The starting design was an 81-residue, three-helix minibinder modelled against a bacterial D,D-heptose 1,7-bisphosphate phosphatase.

Target sequence: MIKKRAIFLDRDGVINKKAKEHDYIKNWGEFEFLPHVADVISQLNKKFLVVVASNQQGISRGLMTLDDVNSIHANMKSELKKSNAIIDKIYVCPHYIKERCACRKPEPGMILQAAKELGIDLPNSYMIGDSITDIEAGKKAGCKTVLFGDTTAMQKVKPDFIARTILEIPNFIG

Starting design: QTEEEIARVIIRYSPEADPLLREYERLKKAGASSGAIKKIRRQVKNAYFKIEDELEKLYYRSDKDSEKGKQYFAAIMALPV

Folding the sequences together gives this model.
């Protein structure tokens, strides 16, 4: 079986603008795409599966439901599709740190599950995120890693690549 | 040092969290309705979640197997939420 390459994306801070500190994106009205996301995802679709792996502990904290998050993702995918940008699969971890689950980043569980379900070649795949936990999850899964955004202090986690804007992502991806 | 960092996080959010916890205990002791208890309990949890968030940042920036990492994690586990 020929394995496929994937681009794993964090959602918050990569696809959409982050909520304010200690808050969450709880409904579609609060969701705002970051610039150029659809165009870049469309370009990546030519060579990669595009998979979202997102921690959404607002669910376990009772601030929103899984149905709320699924509604956000349905709208997100619908808007992206207007620009021929496809998200092949979305994985959500609803847990918070005290639950000690295997899926909450920095644990690699969502990435590993995607690889099993979709036949992904992890060493030739990339995890793109804006936090230490994203980079660590990618490394634990055996992916190449891209630290996204203005995150100079977080560079000590030693990502494989650093991108200030999503427009730079295609430059690193072979 | 680590204890001081943990204390600073807790002190930063105590002005919000402490009054809510006191009100929660007062309402429980007074036999308040389940709706009033549920509302205040949610407010208490939300205030402590902010402390948890800040301690998580410290934890993930540390070597998790180090004495510092273990102290941060223990502080997270000790929170009432």

Helix 2 supplied most contacts, meeting target residues that included H22, R61, Y96 and I97. Helix 3 and the tail lay against target I97, K98 and R100, while helix 1 reached H22. Both chains had an R61, distinguished below by chain. All structures and outcomes came from computational prediction, and none was confirmed by experiment.

## Variant 1: Y60V

Binder Y60, on helix 2, rested against target I97, P106 and T133. Its replacement with valine was predicted to be harmless. Valine reached only T133, suggesting that the ring's other contacts were dispensable. The starting design remained the current lead.

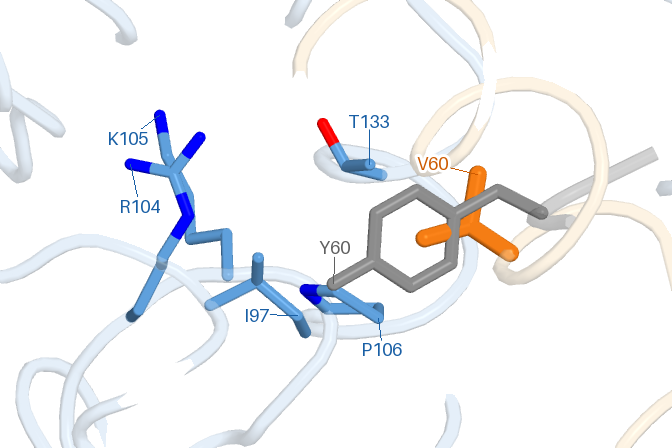
Y60V, with the old side chain in gray, the new one in orange and target I97, P106 and T133 in blue. Only one of the repeated predictions is pictured each time, with dashes for its possible hydrogen bonds; the text counts only contacts that most of the models share.

## Variant 2: F49Y, K50T and F73Q

On helix 2, binder F49 lay against target R61 and K50 against H22; on helix 3, F73 met target I97 and R100. With all three mutated, the modelled interface deteriorated. Y49 lacked the former backbone hydrogen bond to target R61, Q73 only grazed R100, and binder Y13 lost its hydrogen bond to H22. No single mutation could be blamed.

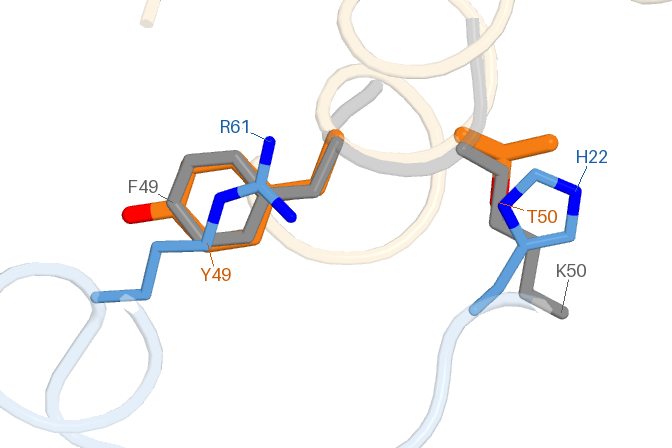
F49Y and K50T beside target H22 and R61.

## Variant 3: A17L

Binder A17, on helix 1, had no lasting contact with the target. The leucine variant scored above the starting design and became the current lead. L17 made no steady contact either, but hydrogen bonds appeared from binder D53 to target Q57 and from the binder's M77 backbone to K98. The benefit may have been indirect, through packing within the binder.

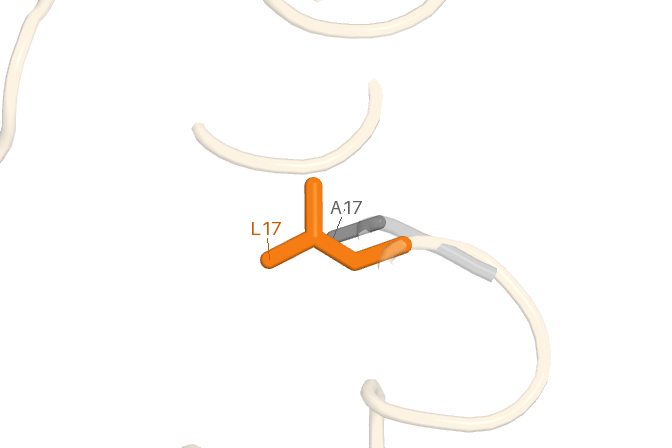
A17L, with no target residue close enough to be drawn.

## Variant 4: K64E

This mutation reversed the charge of binder K64, a loop residue near the similarly charged target K140. Predicted binding was essentially unchanged, and the lead was kept. E64 only brushed target P106 and K156, so the position probably contributed little.

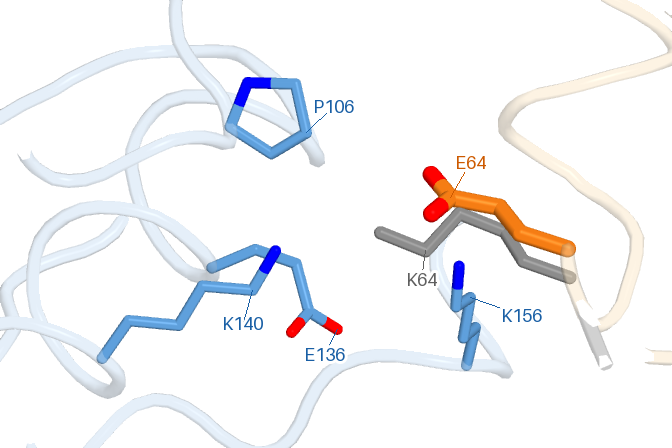
K64E with target P106, E136, K140 and K156.

## Variant 5: L79V

In the binder's tail, L79 hydrogen-bonded through its backbone to target K98. Valine here was predicted to weaken binding. That bond survived, but the hydrogen bonds gained with A17L disappeared, as did packing between binder E52 and target I97. The shorter, β-branched side chain may have shifted how the binder sat.

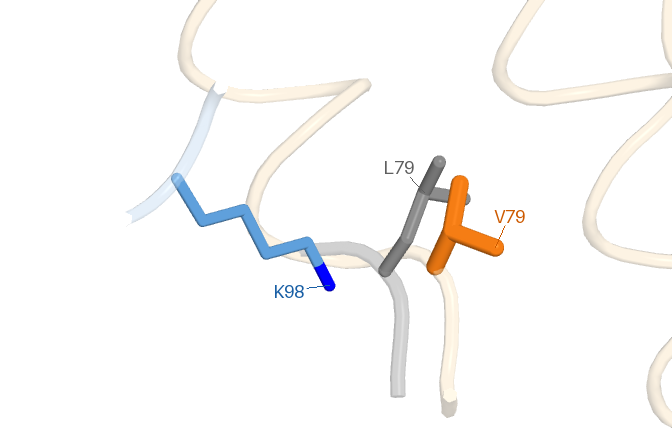
L79V next to target K98.

## Variant 6: E52A

Binder E52, on helix 2, formed a salt bridge with target R61 and lay against Y96 and I97. The alanine variant scored below the current lead. A52 scarcely reached target R61 and Y96, so losing both polar pairing and packing was the likely cost.

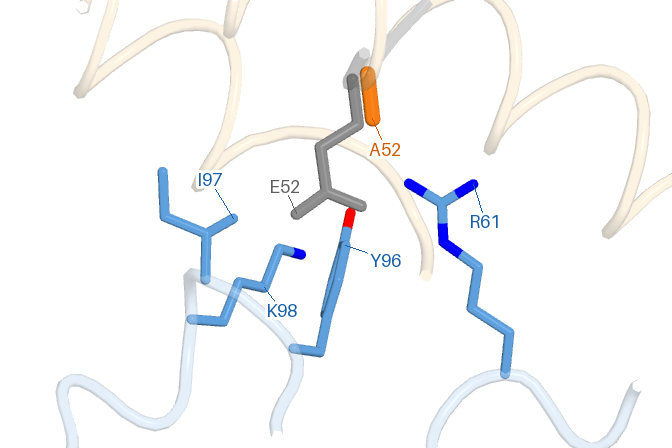
E52A facing target R61, Y96, I97 and K98.

## Variant 7: N46D, R61N and V81E

On helix 2, binder N46 grazed target L63, and the backbone of binder R61 bonded to target K156. The terminal V81 made a backbone hydrogen bond to target K98. Together, the mutations were predicted to be harmful. E81 gained a salt bridge to K98 and a hydrogen bond to target Y96, but the backbone bonds from binder positions 61, 77 and 81 were gone. These losses may have outweighed the gains, although the individual effects were not separated.

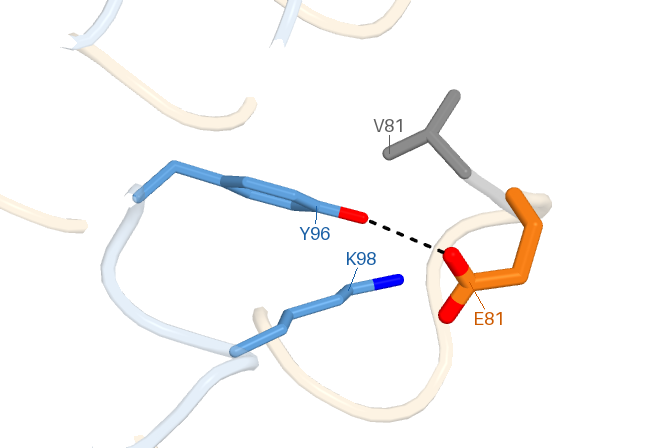
V81E alongside target Y96 and K98.

## Variant 8: F49L

Binder F49 engaged target R61 through packing and a backbone hydrogen bond. The leucine variant was expected to be a much weaker binder. L49 still touched the arginine, but the backbone bond was lost, along with contacts from binder R42, E52 and D53. The broad aromatic ring probably seated this stretch of helix 2 better than a branched aliphatic group could.

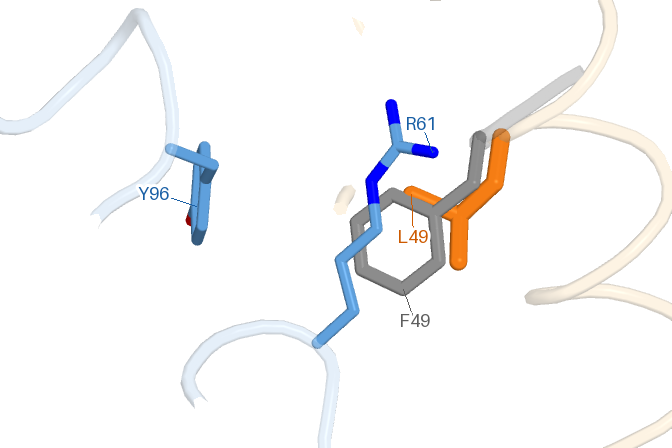
F49L near target R61 and Y96.

## Variant 9: N46L, E52Q and K64E

Binder N46 skimmed target L63, E52 paired with target R61, and K64 sat near target K140. With these mutations the modelled interface improved, and all three joined A17L in the current lead. L46 made hydrophobic contact with L63, while Q52 hydrogen-bonded to target R61 and preserved the packing against Y96 and I97. Because K64E alone had been neutral, the gain plausibly came from position 46, 52 or both.

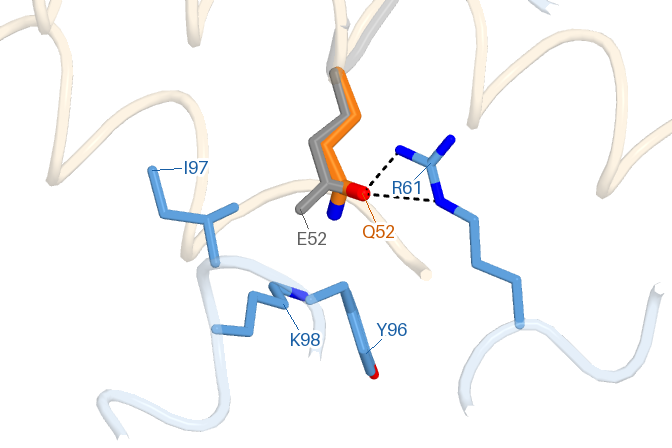
E52Q among target R61, Y96, I97 and K98.

## Variant 10: D53L

From helix 2, binder D53 linked two target residues, hydrogen-bonding to H22 and forming a salt bridge with R61. Leucine in its place scored far below the current lead. Only packing against H22 remained, and binder Y13 also lost its bond to that histidine. The site appeared to need the carboxylate's polar interactions, which a similarly shaped hydrocarbon cannot provide.

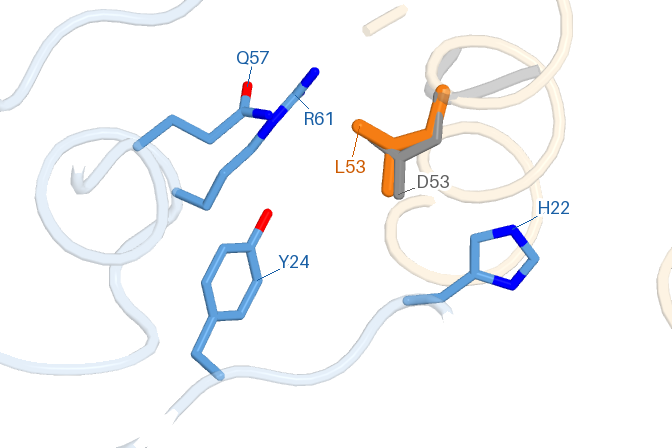
D53L with target H22, Y24, Q57 and R61.

## Variant 11: F49E

Glutamate replaced binder F49, whose ring lay against target R61. The modelled interface deteriorated sharply. E49 formed a salt bridge with the arginine, but binder Q52 lost its hydrogen bond to that residue and its contact with target I97. Taken with F49L, this suggested that the ring supported neighboring contacts in a way that charge pairing could not.

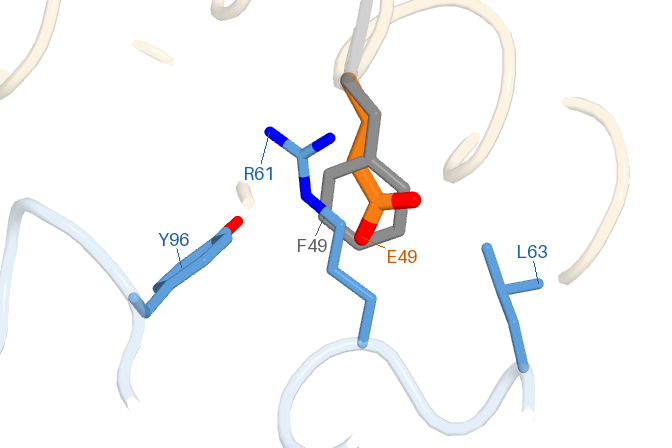
F49E beside target R61, L63 and Y96.

## Variant 12: F73Y

This mutation added a hydroxyl to binder F73, which rested on target I97 and R100. The variant scored about level with the current lead and was not carried forward. Y73 exchanged that packing for a hydrogen bond to R100, apparently an even trade.

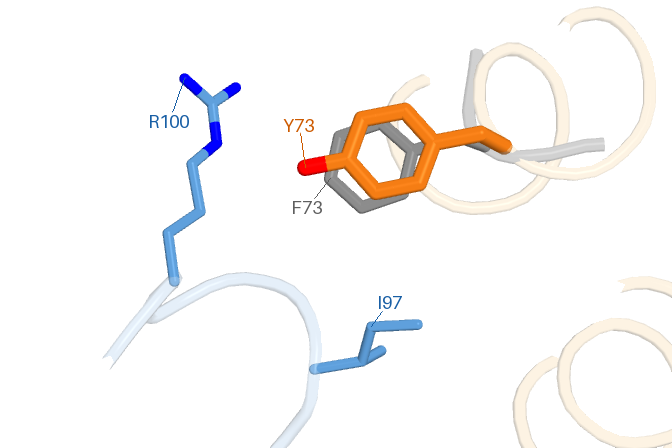
F73Y near target I97 and R100.

## Variant 13: Y13I

Binder Y13 reached from helix 1 to hydrogen-bond with target H22. Isoleucine was predicted to be harmless, and the lead stayed as it was. I13 had no persistent target contact, implying that the bond mattered little, perhaps because binder D53 and E54 also engaged H22.

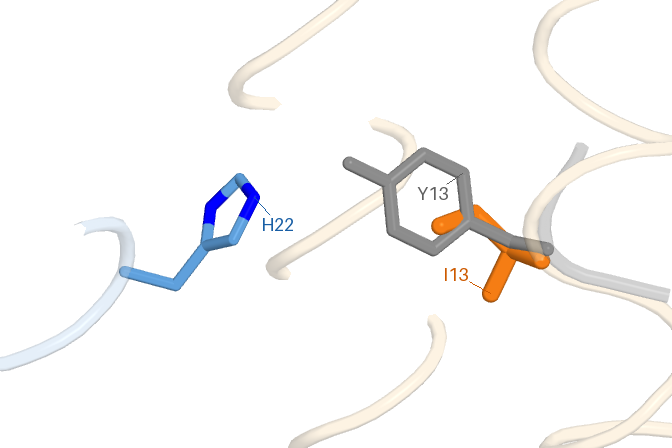
Y13I and target H22.

## Variant 14: F73W

Tryptophan enlarged the ring at binder position 73, where phenylalanine contacted target I97 and R100. The mutation was predicted to strengthen binding and entered the current lead. W73 kept both contacts and added target K98, so its larger surface probably covered the patch more fully. Elsewhere, binder F49 and Q52 gained interactions with target Y96, and binder Y59 bonded to R100, although Y59 and Y60 no longer lay against I97.

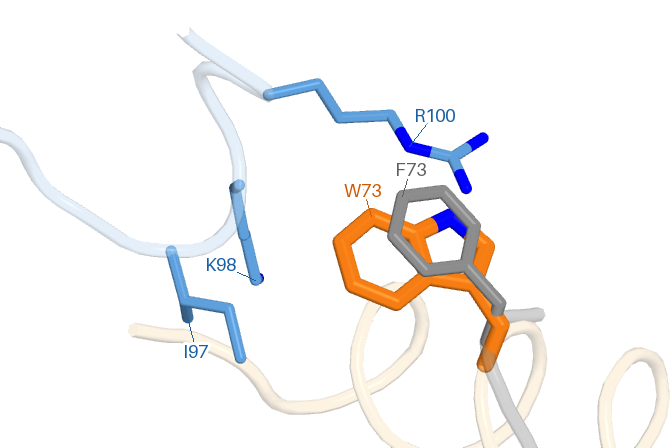
F73W with target I97, K98 and R100.

## Variant 15: Q52F

Binder Q52 hydrogen-bonded to target R61 and Y96 while lying against Y96 and I97. The phenylalanine variant scored far below the current lead. Its ring touched target Y96, I97 and K98 but could form neither hydrogen bond. As with alanine, the result pointed to a need for a polar group able to reach target R61.

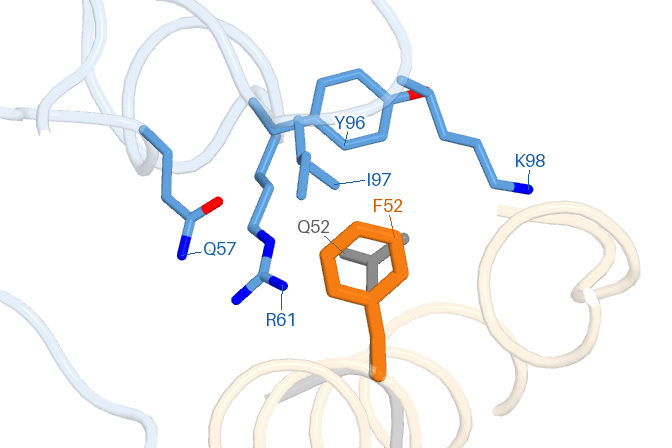
Q52F among target Q57, R61, Y96, I97 and K98.

## Variant 16: K50A, R61Q and L79Y

Binder K50 contacted target H22, binder R61 lay against target I132, and the L79 backbone bonded to target K98. This combination was predicted to weaken binding greatly. A50 and Y79 retained their respective contacts, whereas Q61 only brushed target I132, M154 and K156, and binder Q52 came away from I97. These modest changes did not explain the size of the drop or single out a mutation.

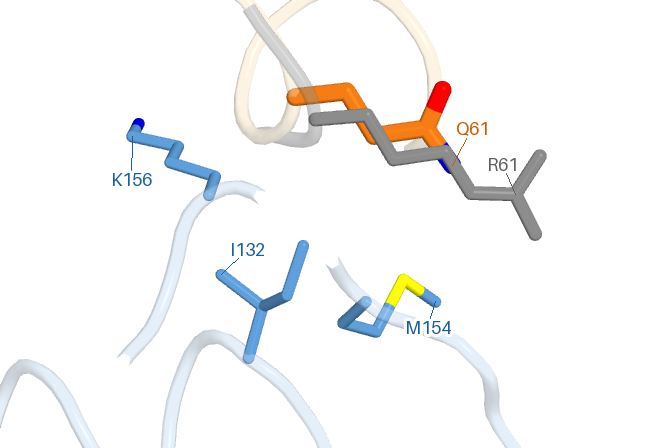
Binder R61Q near target I132, M154 and K156.

## The final design and the target's preferences

The best design was variant 14, which carried A17L, N46L, E52Q, K64E and F73W. It scored far above the starting design, and its interface was predicted with confidence.

Final design: QTEEEIARVIIRYSPELDPLLREYERLKKAGASSGAIKKIRRQVKLAYFKIQDELEKLYYRSDEDSEKGKQYWAAIMALPV

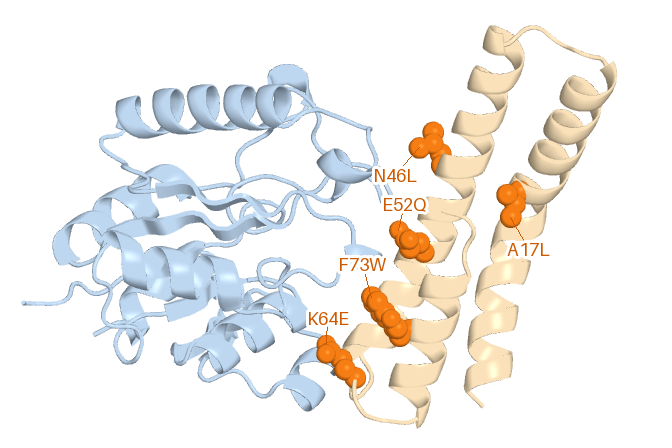
The final complex, with the target in pale blue, the binder in pale orange and side chains that differ from the start as orange spheres.

The predictions favored a binder anchored by helix 2 around target H22, R61, Y96 and I97. They preferred phenylalanine at binder position 49, a long polar residue (glutamine or glutamate) at 52, and aspartate at 53 to link target H22 and R61. On helix 3, tryptophan at 73 best covered target I97, K98 and R100. Leucine at binder position 17 helped without direct contact, while leucine at 46, facing target L63, was favored only as part of a combination. Binder positions 13, 60 and 64 tolerated the substitutions tried.

The predictions disfavored removing the ring at 49, even in exchange for a salt bridge, and placing nonpolar residues at 52 or 53. They also argued against valine at 79 and, less certainly because other mutations came with them, against replacements for the binder's R61.